# Editing a nanobody against a DUF3703 protein

The starting design is a nanobody with no reliable predicted placement on its target, a DUF3703 domain-containing protein from Alphaproteobacteria. Nothing here has been made or measured; all structures and outcomes are computed.

Target: MGREIISAALAQEYRLHAEALQAGDIPSAWNHLERAHILAQAWLVPHIVSHGKMLAFAVAQRDWREAAGQILRLVLAPLGNLTGRLPFGNTGRSIVNAFAPMDIPPDLAVILTRGDE

Starting nanobody: QVQLVESGGALVQPGGSLRLSCAASGRTFSNLAMRWYRQAPGKEREWVAYIFPSGSQTLYEDSVKGRFTISRDDARNTVYLQMNSLKPEDTAVYYCAALERGGYNPRHYWGQGTQVTVSS

Structure prediction before any mutation:
Amino acid sequence: MGREIISAALAQEYRLHAEALQAGDIPSAWNHLERAHILAQAWLVPHIVSHGKMLAFAVAQRDWREAAGQILRLVLAPLGNLTGRLPFGNTGRSIVNAFAPMDIPPDLAVILTRGDE
Amino acid sequence: QVQLVESGGALVQPGGSLRLSCAASGRTFSNLAMRWYRQAPGKEREWVAYIFPSGSQTLYEDSVKGRFTISRDDARNTVYLQMNSLKPEDTAVYYCAALERGGYNPRHYWGQGTQVTVSS
Repeated sequence: MGREIISAALAQEYRLHAEALQAGDIPSAWNHLERAHILAQAWLVPHIVSHGKMLAFAVAQRDWREAAGQILRLVLAPLGNLTGRLPFGNTGRSIVNAFAPMDIPPDLAVILTRGDE
Repeated sequence: QVQLVESGGALVQPGGSLRLSCAASGRTFSNLAMRWYRQAPGKEREWVAYIFPSGSQTLYEDSVKGRFTISRDDARNTVYLQMNSLKPEDTAVYYCAALERGGYNPRHYWGQGTQVTVSS
């Protein structure tokens, strides 16, 4: 089932996020949350969870601008899913336009192909 | 909601070329990830090519890379599969499929299929 492939990939990205944070590698920790957002976006609950994790991380880093942006994304995510405005490849970060499509990392594109079945 | 109609399947000789079309009706074609699958007799259905809504990213199954090209024309709500250097092992029913994002879970739509036969 394609949803199981996406769920497994999400779990892996969240594990890698935690490992990067343990190692003090903040850029990698953000990168894994961004990758998780790309994977989760099509499913309402995983999409909301992805933004919740970004919010928690932004607060832990005391990045209040990012945290405010994630609060906005938490409000927008249900609307995006209901309307279908879910741009592929969007990282979900506050500096990125919430509706801008972005290129999908090639390894995630393969996973999305399998998970879309 | 979304209906898909494939066309262009034919009998062709090995080495030949064929272009399949898939017309989508309904709303939101520009938001659909479009795909081609094929099913050979006695085999499971396999994906062939995938094109994301932007049109800038495509993926191909290894056995068709360099020979098949997927493309989309959003103005005509149509996705295409250009098949070159056809081999007998490409013989199959080819299906167009769409993934529509929205709601709690994405939705999947399938066409009826079009027969491609490659034989001398």

Numbering runs sequentially along each chain, not by an antibody scheme. Each candidate edits the parent sequence, the best binder so far.

## G55T

Problem: Would dropping G55T mean missing a better binder?

Solution: Yes, it is predicted to bind better and becomes the parent sequence. The nanobody now settles, with this CDR2 threonine against target P101 and M102, plausibly supplying surface that glycine lacks.

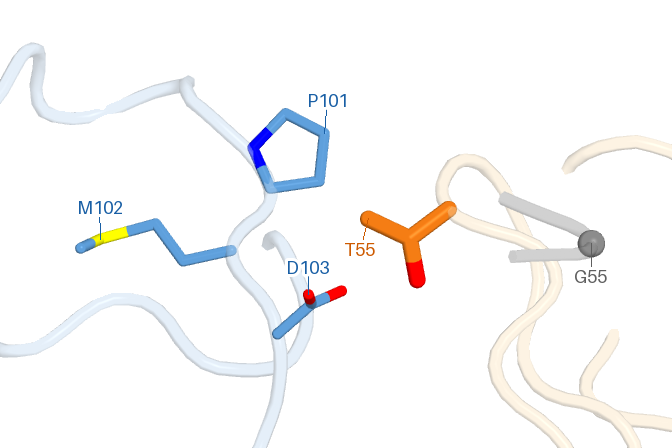
G55T near target P101 and M102, binders superimposed, with the old residue gray, the new orange and the target blue. Only one of the repeated predictions is pictured each time, with dashes for its possible hydrogen bonds; the text goes by what most predictions agree on, which may be fewer bonds.

## F52S/L59Y/N105D/P106L

Problem: With F52S/L59Y/N105D/P106L, would the binder hold on more firmly?

Solution: No, far less firmly, by prediction. In the parent sequence, F52 and L59 together cover target F88, I104 and A109, while N105 and P106 meet target W43. The candidate has no dependable placement, perhaps because both hydrophobic patches are disturbed.

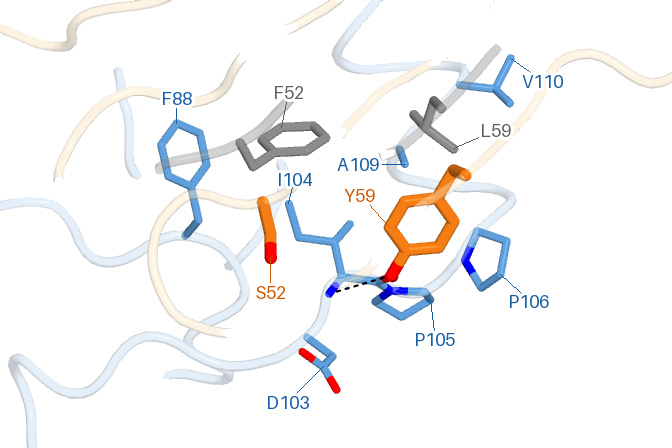
L59Y and F52S near target F88, I104 and A109.

## F52M/Y104V/P106Y

Problem: Would you expect F52M/Y104V/P106Y to help engagement?

Solution: No, it is expected to hinder it greatly. Binder F52 and P106 change again, along with Y104, which rests on target L44 and V45. No clear pose remains, suggesting that shape matters as well as hydrophobicity.

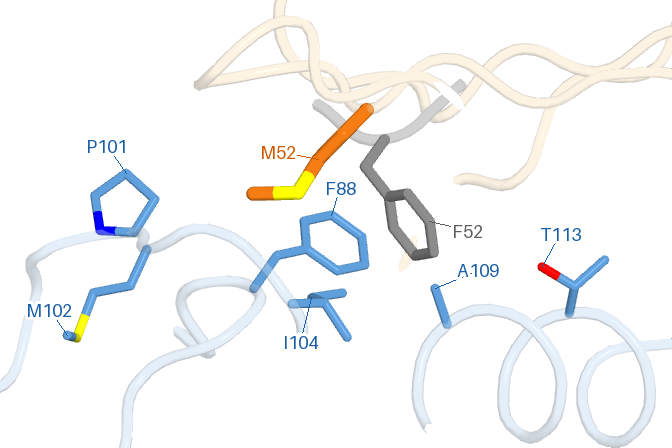
F52M near target F88, I104 and A109.

## G103I

Problem: I'm tempted to skip G103I. Would I miss a better binder?

Solution: No, predicted binding declines. Binder G103, in CDR3, hydrogen-bonds backbone to backbone with target N81, and isoleucine leaves the placement uncertain. The loop as it stands may accommodate a branched residue poorly.

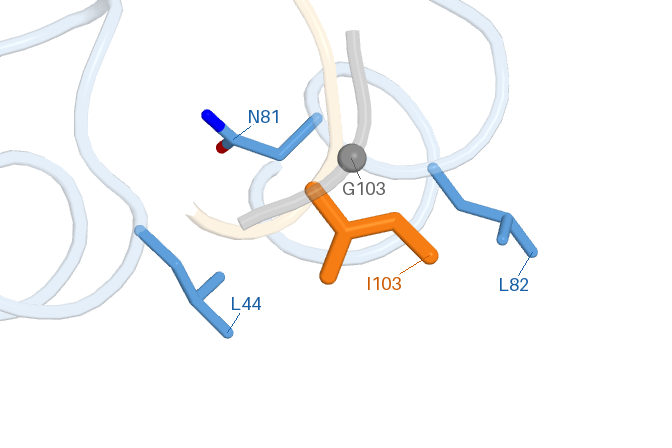
G103I near target L44, N81 and L82.

## L99S

Problem: Would L99S give a firmer hold?

Solution: No, the computed hold is far weaker. Binder L99 lies against target D116, and with serine the nanobody finds no definite seat. Among its present neighbours, leucine's bulk may support CDR3.

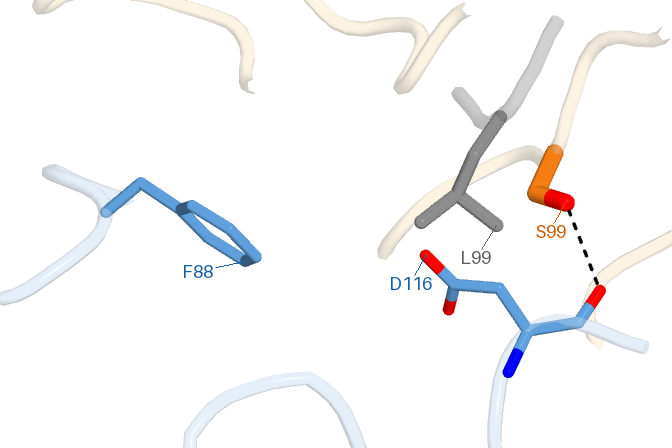
L99S near target F88 and D116.

## R101P/G103I

Problem: Should R101P/G103I help the binder engage?

Solution: No, modelled engagement is far worse. Binder R101 hydrogen-bonds to target Q41 and the L86 backbone, which proline cannot do. The pose becomes unreliable, though G103I already does that alone.

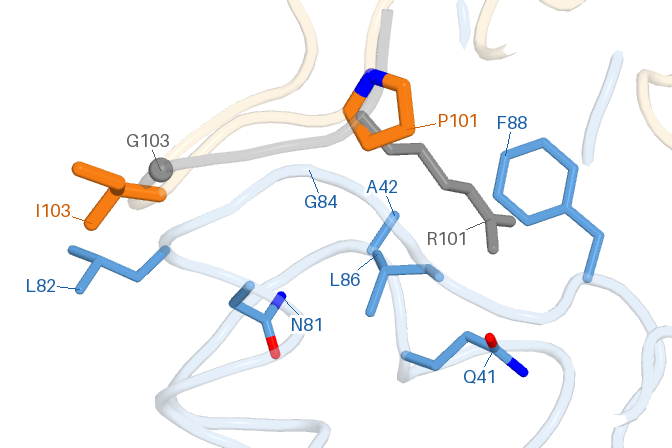
R101P and G103I near target Q41, N81 and L86.

## R35H/L99K/Y104I/H108G

Problem: Would discarding R35H/L99K/Y104I/H108G cost us a better binder?

Solution: No, predicted binding falls. Binder R35, L99 and H108 surround target D116, providing a salt bridge, packing and a hydrogen bond to its backbone. Disturbing that cluster may be why the candidate fails to settle, although Y104I could contribute.

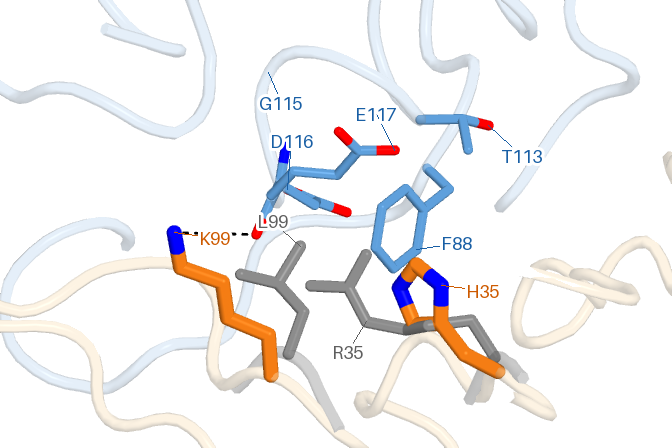
L99K and R35H near target T113 and D116.

## S54G/R101P/G103Y/H108K

Problem: Would the binder grip more firmly with S54G/R101P/G103Y/H108K?

Solution: Yes, the predicted grip is firmer, and all four edits carry forward. Binder Y103 keeps the backbone bond to target N81 and adds packing against L44, P78, N81 and L82, a largely hydrophobic patch suited to a ring.

Binder P101 gives up arginine's hydrogen bonds but rests on target G84, L86 and F88. Binder K108 reaches the backbone of target E117 as well as D116, while binder G54 only grazes target P101. No edit can take sole credit, but proline is evidently tolerated in this company.

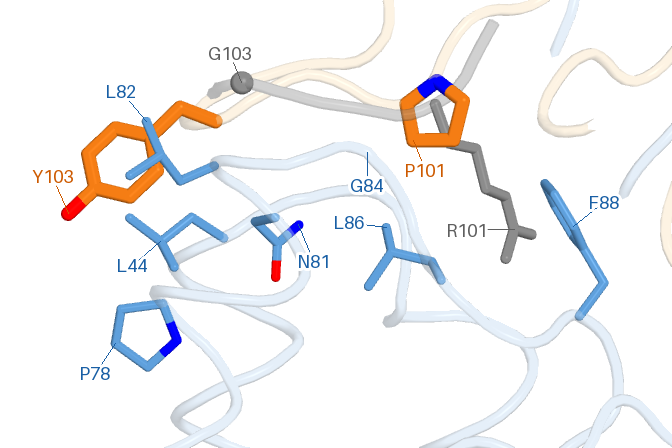
R101P and G103Y near target L44, N81, L82 and F88.

## Y50H/L99S

Problem: Do you expect Y50H/L99S to aid engagement?

Solution: Yes, it is predicted to help, and the pair joins the parent sequence. Binder position 50 moves its hydrogen bond from target D116 to T113, and binder S99 now bonds to D116. Since L99S alone fares badly earlier, its value seems to depend on context, perhaps on tyrosine vacating the aspartate.

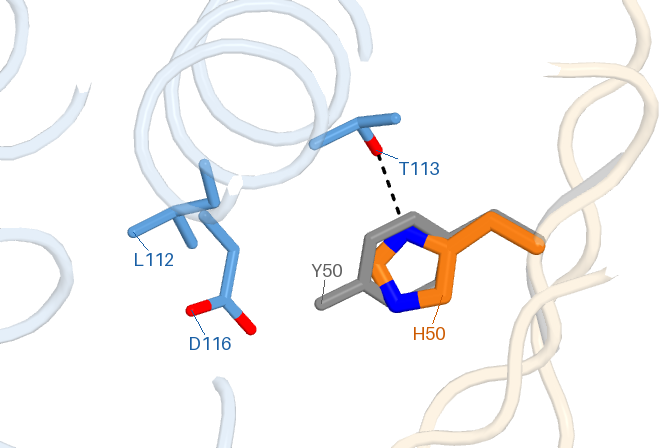
Y50H near target T113 and D116.

## G54S

Problem: If I leave out G54S, do I miss an improvement?

Solution: No, computed binding declines. Serine restores packing against target P101, so the contacts do not explain the loss. Glycine may allow a more favourable CDR2 turn.

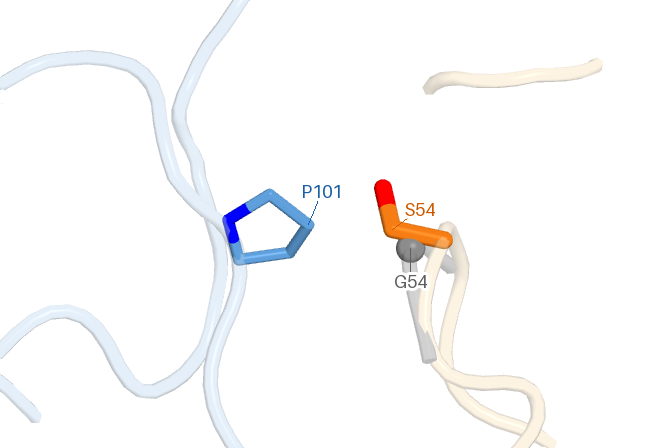
G54S beside target P101.

## Y103I/Y104G/N105G

Problem: Would Y103I/Y104G/N105G tighten the hold?

Solution: Yes, the modelled hold is tighter, making this the parent sequence. Binder I103 nestles against target L44, N81 and L82 and takes over the backbone bond to L44 from binder Y104. The backbone of binder G104 bonds to target R3, while binder G105 merely brushes target A42 and W43. The glycines may give isoleucine freedom it lacks in the earlier loop.

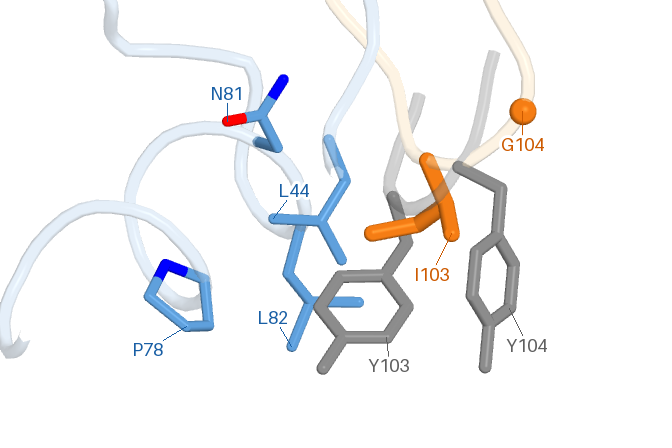
Y103I and Y104G near target L44, N81 and L82.

## R35K/G102T

Problem: Is R35K/G102T likely to help engagement?

Solution: Yes, predicted engagement improves, and both edits stay. Binder K35 preserves the salt bridge to target D116. Binder T102 loses glycine's hydrogen bonds to target A42 and N81, but binder I103 gains a backbone bond to N81, and binder Q57 meets target D103. Other contacts disappear, so the benefit may lie in an overall reseating.

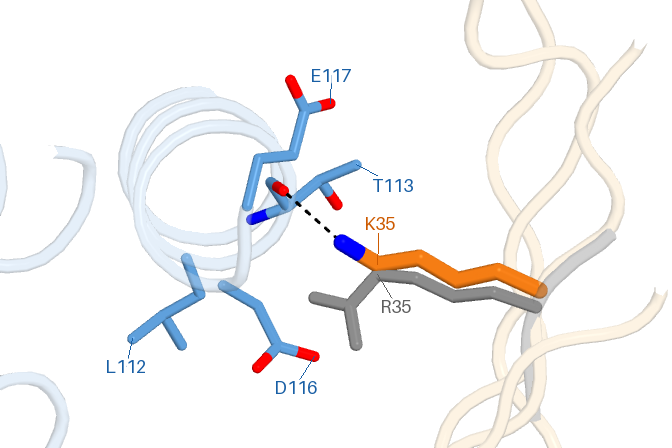
R35K near target T113 and D116.

## F52I/T55F/Q57Y/G105D

Problem: Would passing over F52I/T55F/Q57Y/G105D forfeit a better binder?

Solution: No, predicted binding drops sharply, with no trustworthy pose. Binder F52, T55 and Q57 line the target stretch from P101 to I104, with Q57 bonding to the I104 backbone. New rings may crowd this fit, though the four edits cannot be separated.

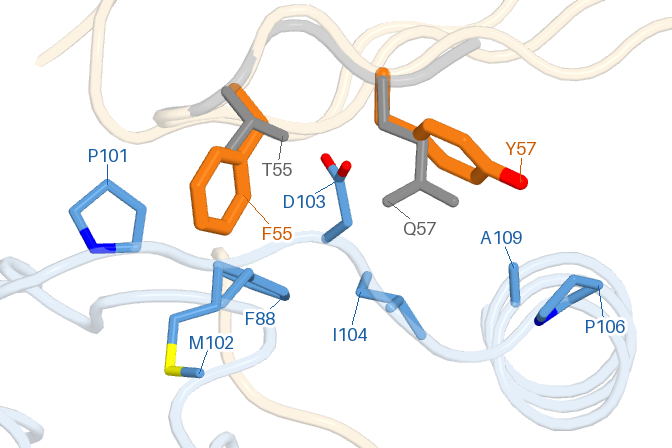
Q57Y and T55F near target P101, D103 and I104, binders superimposed.

## G54K/T55S/T102R

Problem: With G54K/T55S/T102R, would the hold be firmer?

Solution: No, it is predicted to be much weaker. Binder S55, lacking threonine's methyl group, loses steady contact with target P101 and M102, and binder I103 loses its backbone bond to target N81. The new lysine and arginine scarcely reach the target, apparently offering little in return.

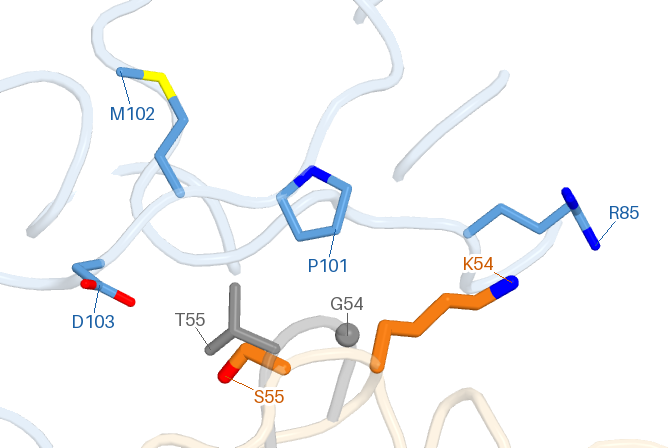
T55S and G54K near target P101 and M102.

## N31R/T55F/L59G/T102N

Problem: Would you expect N31R/T55F/L59G/T102N to help?

Solution: No, computed engagement suffers greatly. In the parent sequence, N31 bonds to the target G84 backbone, and binder L59 covers target A109 and V110. The candidate's placement is unresolved, possibly because glycine strips that cover while F55 crowds its site.

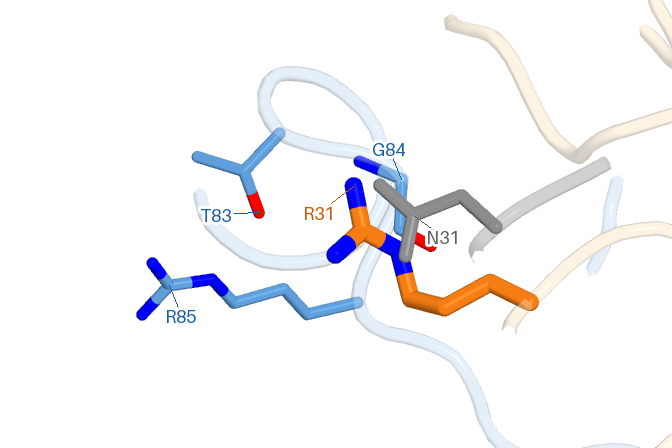
N31R near target G84 and R85.

## N31T/I103H

Problem: Suppose I drop N31T/I103H. Am I losing a better binder?

Solution: No, predicted binding is far poorer. Binder T31 loses the hydrogen bond to target G84, and binder H103 retains only target L82, letting go of L44 and N81. Either loss could matter.

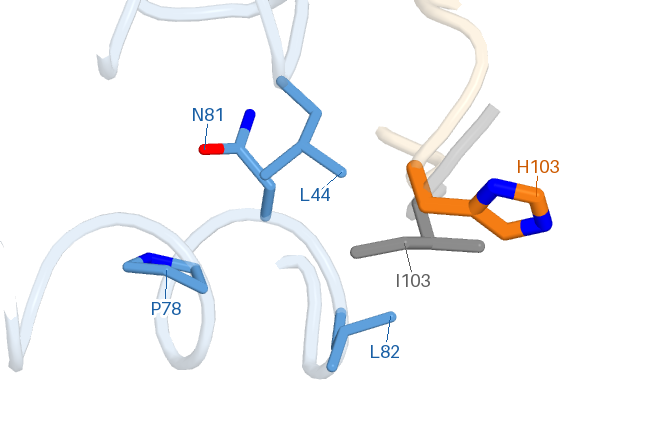
I103H near target L44, N81 and L82.

## G105W

Problem: Would G105W secure the binder more firmly?

Solution: No, less firmly in the prediction. Tryptophan adds packing against target G2, R3, I6 and W43, but binder I103 loses target N81 and binder P106 loses target W43. The ring may displace contacts worth more than those gained.

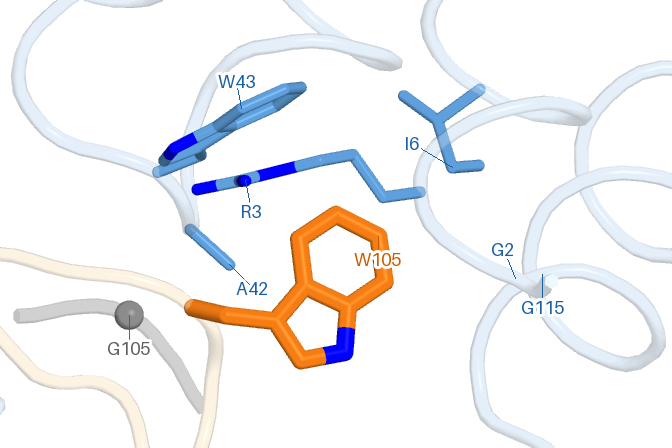
G105W near target R3, I6 and W43.

## What this target wants

The best design is the candidate that adds R35K/G102T. It is predicted to bind far better than the start, with a confidently modelled interface.

Final nanobody: QVQLVESGGALVQPGGSLRLSCAASGRTFSNLAMKWYRQAPGKEREWVAHIFPGTSQTLYEDSVKGRFTISRDDARNTVYLQMNSLKPEDTAVYYCAASEPTIGGPRKYWGQGTQVTVSS

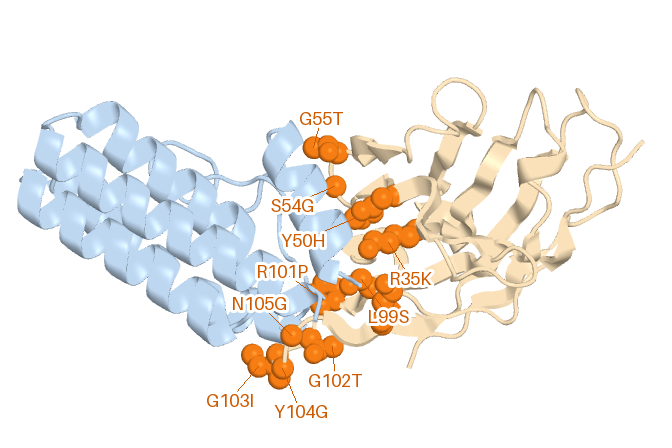
The final complex, with the target pale blue, the binder pale orange and side chains that differ from the start as orange spheres.

The predictions favor polar partners around target T113 and D116: a positive charge at binder 35, and hydrogen bonds from binder H50, S99 and K108. Along the target surface from P101 to L112, they favor compact threonine at binder 55, an amide at 57 and hydrophobic side chains at 52 and 59. Binder N31 adds a hydrogen bond to the target G84 backbone.

In CDR3, they favor a hydrophobic residue at 103 against target L44, N81 and L82, provided the surrounding loop suits it. Binder P101 covers target G84 and L86, and binder P106 covers target A42 and W43. Glycine does better than serine at binder 54 and better than tryptophan at 105.

The predictions discourage combinations that replace binder F52, T55 or P106, and bulk added merely to gain contacts. They also caution against dismissing an edit for good: serine at 99 and isoleucine at 103 each lose when first tried alone, yet both belong to the best design.